# Interface mutations in a minibinder against a phage CII family protein

A histidine sits next to a proline in a short loop of the target, a phage regulatory CII family protein from unclassified Methylophilus. A 92-residue minibinder was modelled against this loop and the neighbouring helices. All structures and binding effects were computed rather than measured, and may be mistaken.

Target sequence: MELTALLQQLVAEIPHGLEIALAAINATRANKMSAQVLNNKLNPYYPADQLNESQTEAIIRVHNLYLQVSQFYASKANAVVFVLPAVSENRINVSEAFMDITRELGEACADYQTAYGDKQITRKEFKKIARGFDDVVSSVARAKAIVEAGVK

Starting binder: SSSEKIAEWYMTLNSLAEQKDPAGLVAFVRKIKKEADESGDERLRHFAYYYGAAFLVDLGPDMDKDLAYSLIDDLEKIDPERADELREIADS

Backbone model:
Amino acid sequence: MELTALLQQLVAEIPHGLEIALAAINATRANKMSAQVLNNKLNPYYPADQLNESQTEAIIRVHNLYLQVSQFYASKANAVVFVLPAVSENRINVSEAFMDITRELGEACADYQTAYGDKQITRKEFKKIARGFDDVVSSVARAKAIVEAGVK
Amino acid sequence: SSSEKIAEWYMTLNSLAEQKDPAGLVAFVRKIKKEADESGDERLRHFAYYYGAAFLVDLGPDMDKDLAYSLIDDLEKIDPERADELREIADS
């Protein structure tokens, strides 16, 4: 899957996503792009009319797709991406941090068991399971930060 | 076109939110709801209800609750799943 195909899919899932992306692209252009031209540029099977770097960045920025694009490239590199812990939530309560890891892991396991009940996992079910795994990784990163803050 | 109108409305909503102008945001949401309702255009109505409510709900304690819930109620008639999502956030 190419980046253009990922952007087409993500934009299509957002209510009015094409028009919002168009607004972001046209915000800095003297000659306004039409919705049809943008739709063509997002079509991976229409290679004669492609997004340039500025247009691609505008789409990613307006829809805040940096995490999704990062995960797309990370998977190609056999790597993972996770969201860093919020600085203002760095509290020294190690017990709660470890309990949060256990809770998140239990939720991820439960989501998998629910989805795999018929031995098939739909794409939507996988998205939920994948979000649960991301939450587990984030909770581990938070616990690490809390423990590190207690080092003296 | 409806696409160009939606693009213009989104830019204005986003600008008002960035300026931290709750009164201006409410006034503009009322304006685009009225324009959408009068147009008869389903795409304009869907945008006004969904993004109008979403921007109002994002104000948290400064939310105009009457307007936000009115938009969510209208959205429910044409997109119940997205209305349910916004109502859950507004209720929290």
């Amino acid at each position: 899957m190419e980046l253009t195909a990922l952007l087409q899919q993500l934009v299509a899932e957002i209510p009015h996503g094409l028009e919002i992306a168009l607004a972001a692209i046209n915000a800095t252009r003297a000659n306004k792009m039409s919705a049809q031209v943008l739709n063509n540029k997002l079509n991976p099977y229409y290679p004669a009319d492609q997004l340039n770097e500025s247009q691609t960045e505008a789409i990613i920025r307006v829809h805040n797709l940096y995490l999704q694009v990062s995960q797309f490239y990370a998977s190609k590199a056999n790597a993972v991406v996770f969201v860093l812990p919020a600085v203002s939530e760095n509290r020294i309560n190690v017990s709660e941090a470890f309990m949060d890891i256990t809770r998140e892991l239990g939720e991820a396991c439960a989501d998998y068991q629910t989805a795999y009940g018929d031995k098939q996992i739909t794409r939507k079910e996988f998205k939920k399971i994948a979000r649960g795994f991301d939450d587990v990784v984030s909770s581990v990163a938070r616990a690490k930060a809390i423990v590190e803050a207690g080092v003296k | 076109s409806s696409s160009e109108k939606i693009a213009e409305w989104y830019m204005t909503l986003n600008s008002l939110a960035e300026q931290k102008d709750p009164a201006g945001l409410v006034a503009f949401v009322r304006k685009i709801k009225k324009e959408a309702d009068e147009s008869g255009d389903e795409r304009l109505r869907h945008f006004a209800y969904y993004y109008g409510a979403a921007f109002l709900v994002d104000l948290g304690p400064d939310m105009d609750k009457d307007l936000a819930y009115s938009l969510i109620d209208d959205l429910e008639k044409i997109d119940p799943e997205r209305a349910d999502e916004l109502r859950e956030i507004a209720d929290s």

In the starting model, binder helix 3 and R82 of helix 5 met the target loop at P15 and H16, while helix 1 lay along target E19, I20, A23 and A27. Every mutation was in the binder. Each mutant was made from and compared with the best design so far, termed the reference.

## F47R+Y51K

Introducing F47R+Y51K was predicted to weaken binding greatly. Binder F47 had rested against target H16, while Y51 covered P15, H16 and I20 and hydrogen-bonded to the P15 backbone. The mutant could not be placed reliably, perhaps because flexible, charged chains substituted poorly for rings on this largely nonpolar patch.

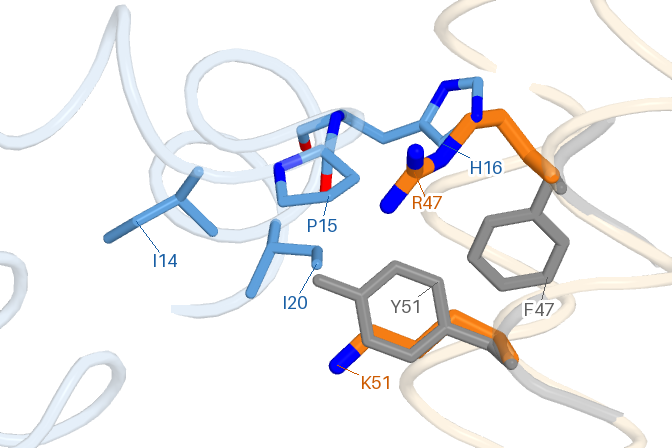
F47R+Y51K overlaid on the reference pose near target I14, P15, H16 and I20, with old side chains gray, new ones orange and target residues blue. The close-ups each come from a single predicted structure, whose polar contacts are dashed; only those that persist from model to model count as bonds in the text.

## A7V+R82L

Predicted binding after A7V+R82L was about unchanged, and the reference was retained. Binder V7 still touched target A23, and L82 took over the contact with P15, suggesting that this contact needed no charge. Binder Y10 gained a hydrogen bond to the target V62 backbone, while M11 left A23 and H46 lay less closely against H16.

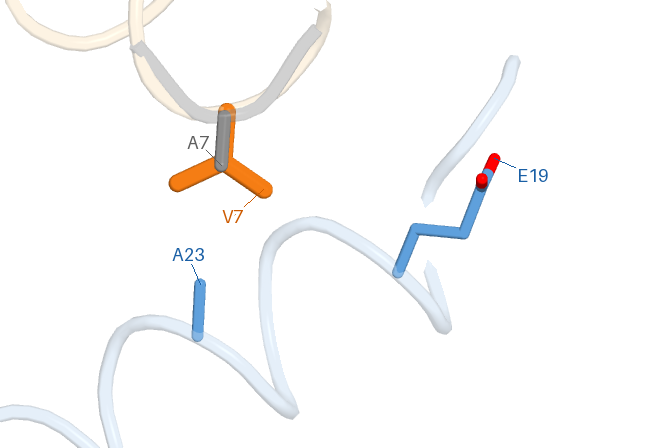
A7V near target E19 and A23, with the old binder overlaid on the new pose.

## S3I+R43L+R82K

In the model, S3I+R43L+R82K made the binder less sticky toward the target. Binder S3 had hydrogen-bonded to target E19, and R43 had formed a salt bridge with it. I3 merely touched E19, L43 lay against H16, and K82 stayed on P15. Binder I6 and A7 also lost their contacts. Depriving the carboxylate of its polar partners was a plausible cause.

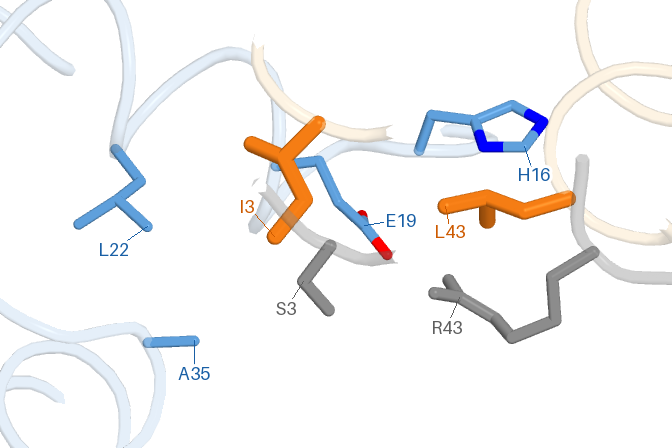
S3I and R43L with target H16, E19, L22 and A35.

## F47Y+Y50N

Relative to the reference, F47Y+Y50N was expected to bind far worse. Binder F47 and Y50 had lain against target H16 and P15, respectively, and the mutant had no dependable binding mode. Asparagine offered proline little nonpolar surface, and the hydroxyl added at position 47 may have been hard to accommodate.

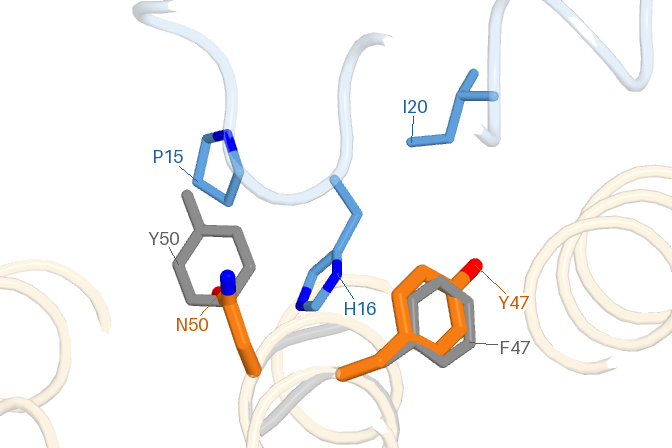
F47Y+Y50N overlaid on the reference pose near target P15, H16 and I20.

## S3R+I6K+H46N

With S3R+I6K+H46N introduced, computed binding weakened sharply. Binder S3 had engaged target E19, I6 had touched H16 and E19, and H46 had hydrogen-bonded to H16. No reliable complex emerged. Extra positive charge near E19 apparently did not make up for disturbing the side chains around H16.

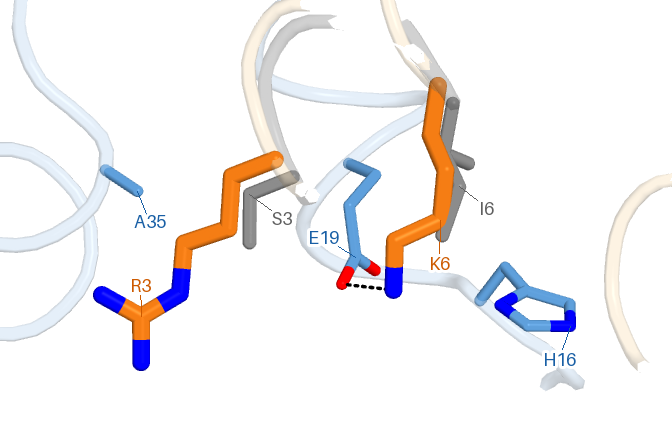
S3R and I6K with target H16, E19 and A35.

## F47R+R82E

Predicted binding after F47R+R82E was greatly reduced, and the mutant's placement was uncertain. Arginine again replaced the phenyl ring against target H16. Glutamate at binder position 82 also reversed the charge beside P15, not far from the acidic target E13. Either change could have been responsible.

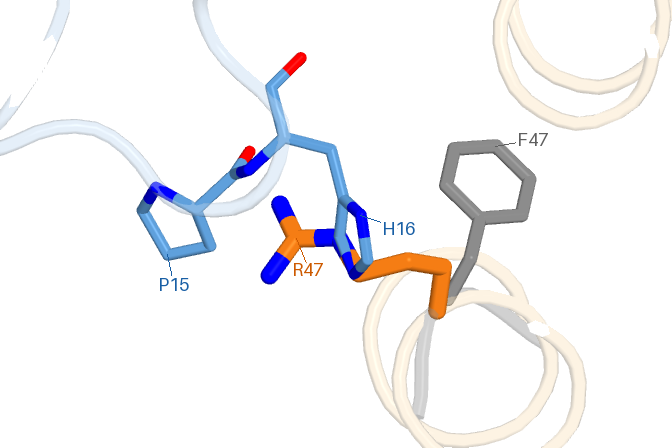
F47R overlaid on the reference pose near target P15 and H16.

## R43H+F47Y+Y51V

R43H+F47Y+Y51V rendered the modelled binder much less sticky, with no settled position on the target. Histidine, shorter and mostly neutral, was unlikely to reproduce the salt bridge from binder R43 to target E19. Valine lacked the side-chain donor that Y51 had offered the P15 backbone, and the ring against H16 was altered too.

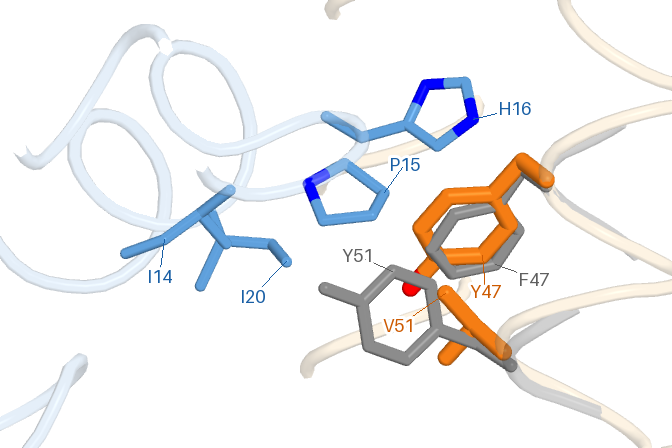
F47Y and Y51V overlaid on the reference pose near target I14, P15, H16 and I20.

## I6Y+R43Y+R82M

Compared with the reference, I6Y+R43Y+R82M was predicted to bind far worse. Binder I6 had touched target H16 and E19, R43 had paired with E19, and R82 had met P15. The mutant could not be docked convincingly. The tyrosines may have crowded this region while leaving E19 without its countercharge.

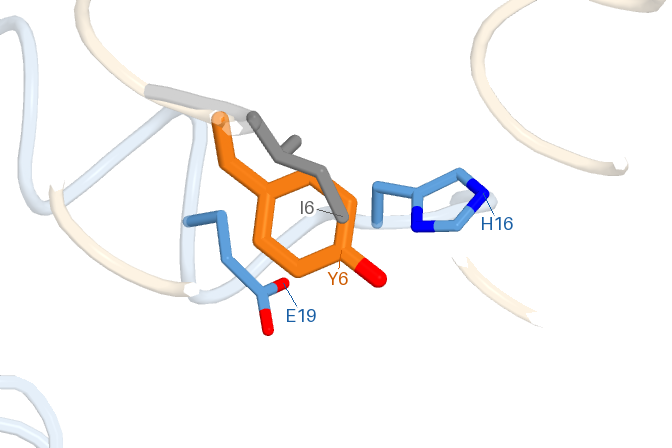
I6Y overlaid on the reference pose near target H16 and E19.

## R45Q+Y51H

Introducing R45Q+Y51H left predicted binding about the same, so the reference stood. Binder position 45 made no persistent target contact in either form. H51 gave up the broad contact of tyrosine with target P15, H16 and I20 but kept the hydrogen bond to the P15 backbone. Binder A7 left A23, while Y10, M11 and H46 gained contacts with target V62, A24 and P15, respectively, possibly compensating for the smaller ring.

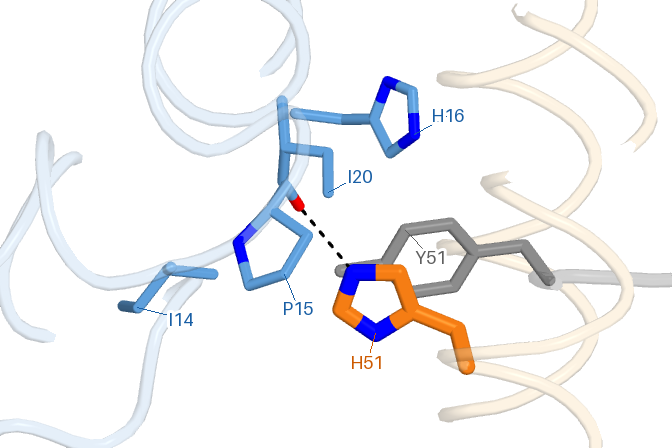
Y51H with target I14, P15, H16 and I20.

## H46Q+R82A

Computed binding after H46Q+R82A was greatly reduced. Binder H46 had lain against target H16 and hydrogen-bonded to it, whereas Q46 only grazed it. A82 lost the contact that arginine had made with P15. The loop thus lost support at adjacent residues, and the contributions could not be separated.

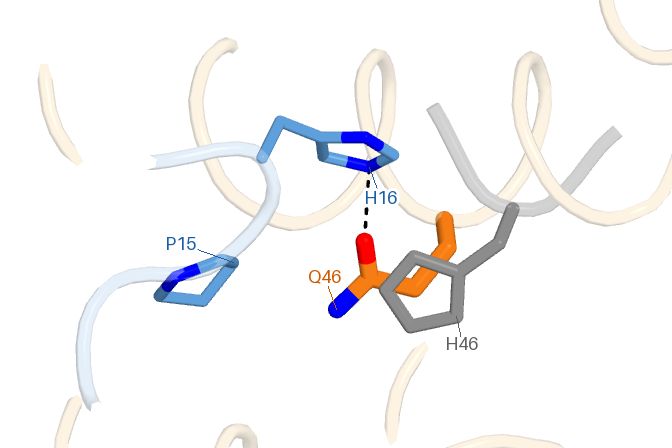
H46Q with target P15 and H16.

## A7G+R43Q+F47Y

In the prediction, A7G+R43Q+F47Y made the binder far less sticky and left its placement unresolved. Glycine removed the methyl group that had touched target A23, and glutamine removed the charge paired with E19. The result also added to the suspicion that tyrosine suited H16 poorly at binder position 47.

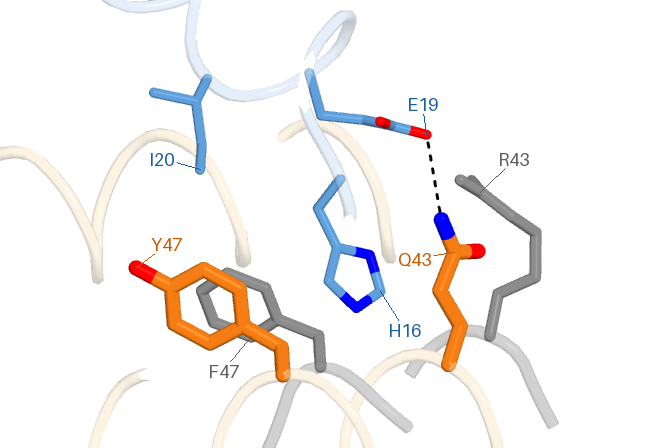
R43Q and F47Y with target H16, E19 and I20.

## Y10L+R43Q+Y50I

Relative to the reference, Y10L+R43Q+Y50I was expected to bind much more weakly, and no trustworthy complex was obtained. Binder Y10 and Y50 had covered target I20 and P15, respectively. Their replacements were hydrophobic but shorter and may not have reached as well, while glutamine could not supply the salt bridge to E19.

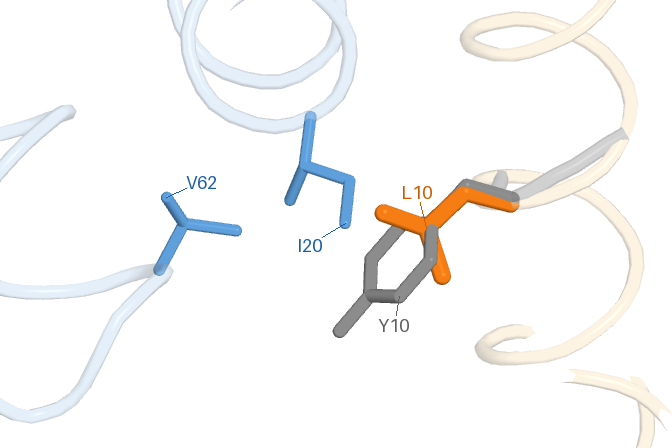
Y10L overlaid on the reference pose near target I20 and V62.

## Y10L+F47Y+R82S

With Y10L+F47Y+R82S introduced, predicted binding fell steeply. The original binder residues had met target I20, H16 and P15, respectively, and the mutant found no consistent pose. Because R43 was intact, the salt-bridge partner of E19 appeared unable to anchor the binder once these surfaces were altered.

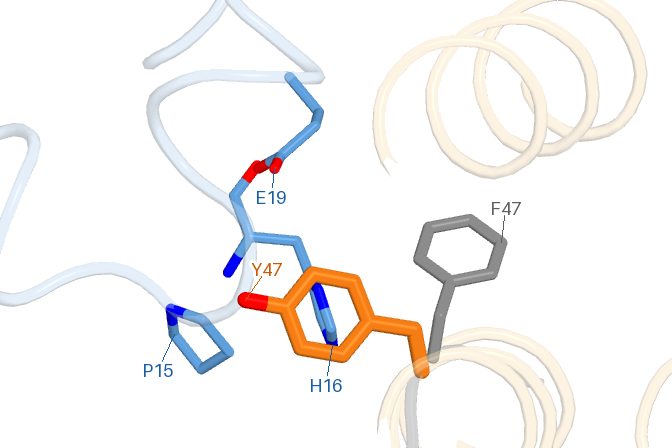
F47Y overlaid on the reference pose near target P15, H16 and E19.

## N14F+Y51H

Predicted binding after N14F+Y51H was improved, and this mutant became the reference. Binder N14 had made no lasting contact, whereas F14 lay against target R61 and V62. H51 kept the hydrogen bond to the P15 backbone and the contact with I20. Binder Y10 now touched V62 and hydrogen-bonded to its backbone, and M11 reached A24, although the I6–E19, A7–A23 and H46–H16 contacts loosened.

Y51H had been about neutral alongside R45Q, so the added nonpolar surface of F14 was the likelier source of the gain, though N14F was not tested alone.

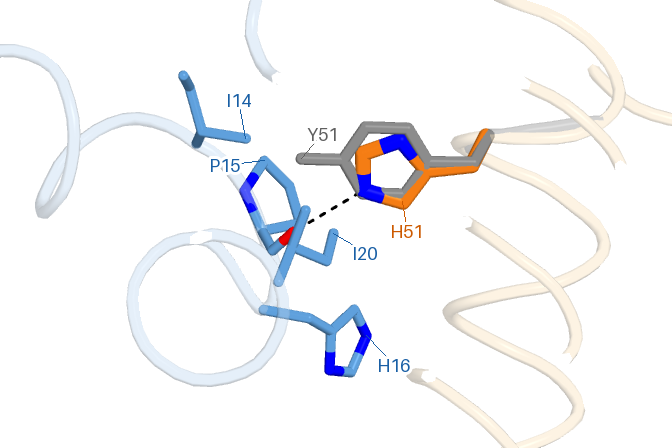
Y51H near target I14, P15, H16 and I20, with the old binder overlaid on the new pose.

## Y10M+E18H+Y50R

Y10M+E18H+Y50R made the modelled binder much less sticky, with no credible pose. In the new reference, binder Y10 bridged target I20 and V62, E18 formed a salt bridge with R61, and Y50 covered P15. Methionine had no hydroxyl for the V62 backbone, histidine lacked the negative charge, and arginine removed a ring from the proline. Any of these could have contributed.

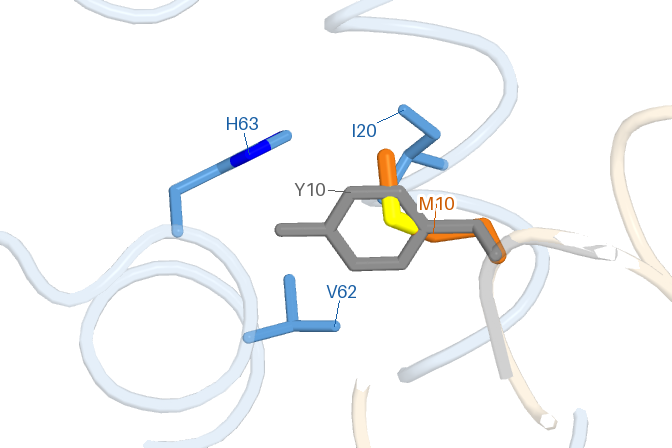
Y10M overlaid on the reference pose near target I20, V62 and H63.

## A7G+E42K+R82H

Relative to the reference, A7G+E42K+R82H was predicted to bind better, and all its mutations were carried forward into a new reference. Binder position 7 only brushed the target before and after, and position 42 made no persistent contact. H82 stayed against target P15 but lacked the hydrogen bond that R82 had made to the E13 backbone. Binder S3 also lost its hydrogen bond to E19.

These contacts did not explain the gain. A ring against the proline, or more positive charge near the acidic E13 and E19, might have helped.

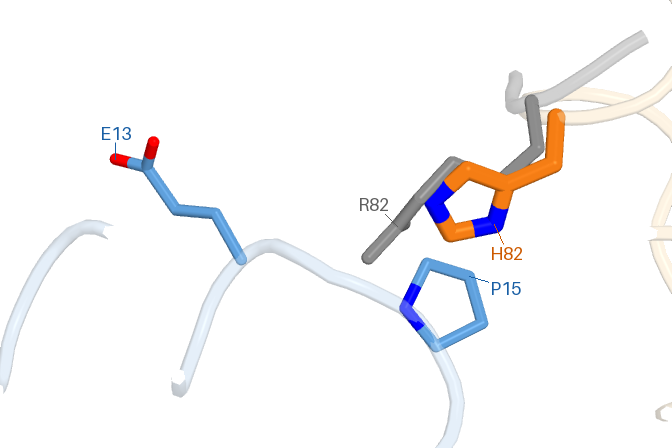
R82H with target E13 and P15.

## S3K+Y10M+F47H

Introducing S3K+Y10M+F47H was predicted to weaken binding greatly, and the mutant could not be positioned reliably. Binder S3 had by then been only marginally in contact with target E19. The likelier causes were loss of the Y10 ring and hydroxyl at I20 and V62, and replacement of F47 by a smaller, more polar ring against H16.

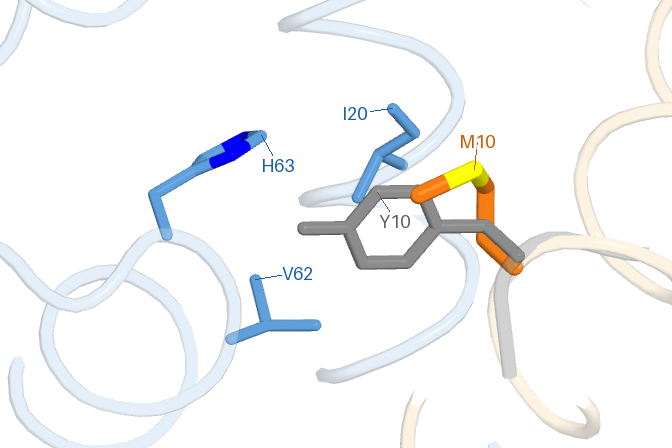
Y10M overlaid on the reference pose near target I20, V62 and H63.

## F14R+R43N+H51F

Computed binding after F14R+R43N+H51F was reduced, and the reference was kept. Binder R14 hydrogen-bonded to the backbone of target R61 and V62 and still touched V62, but the salt bridge from binder E18 to R61 disappeared. N43 lost the salt bridge to E19 and only skimmed H16. F51 covered P15, H16 and I20 but could not hydrogen-bond to the P15 backbone, and binder H46 left P15. The new contacts apparently did not offset these losses.

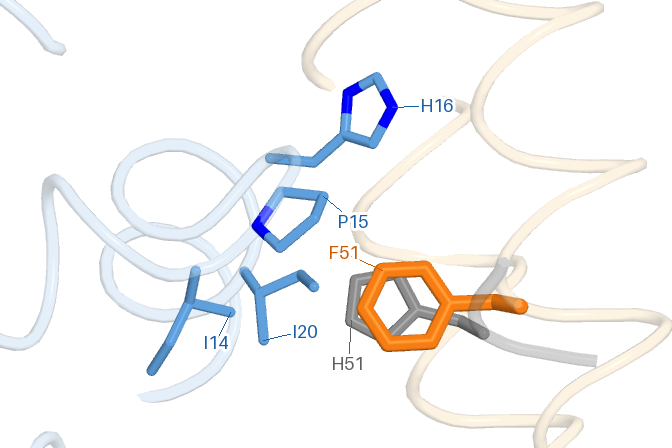
H51F with target I14, P15, H16 and I20.

## Final design

The best design overall carried A7G+N14F+E42K+Y51H+R82H. Its interface was modelled with confidence, and it was predicted to bind far better than the starting binder.

Final binder: SSSEKIGEWYMTLFSLAEQKDPAGLVAFVRKIKKEADESGDKRLRHFAYYHGAAFLVDLGPDMDKDLAYSLIDDLEKIDPEHADELREIADS

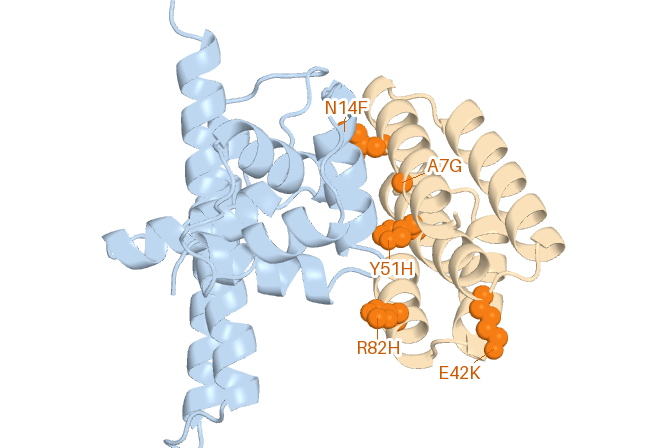
The whole final complex, with the target pale blue, the binder pale orange and side chains differing from the start as orange spheres.

## What the predictions favored

At the target's P15–H16 loop, the predictions favored a cluster of rings: binder H46 hydrogen-bonding to H16, F47 against H16 with I6 alongside, and Y50 against P15. Position 51 accepted tyrosine or histidine, both able to donate a hydrogen bond to the P15 backbone. Position 82 was more permissive, with arginine, leucine and histidine all maintaining contact with P15.

On the flanking helices, the favored arrangement was Y10 spanning target I20 and V62, M11 over A23, A24 and V62, and F14 against R61 and V62. Complementary charges completed the interface, with binder R43 paired to target E19 and binder E18 to target R61. Position 7 accepted alanine, valine or glycine.

The changes to avoid were replacements of binder Y10, R43, H46, F47 or Y50. Every mutant carrying one had weaker predicted binding, even when the substitution looked as mild as F47Y. Because mutations were always combined, these preferences remained inferences from recurring patterns.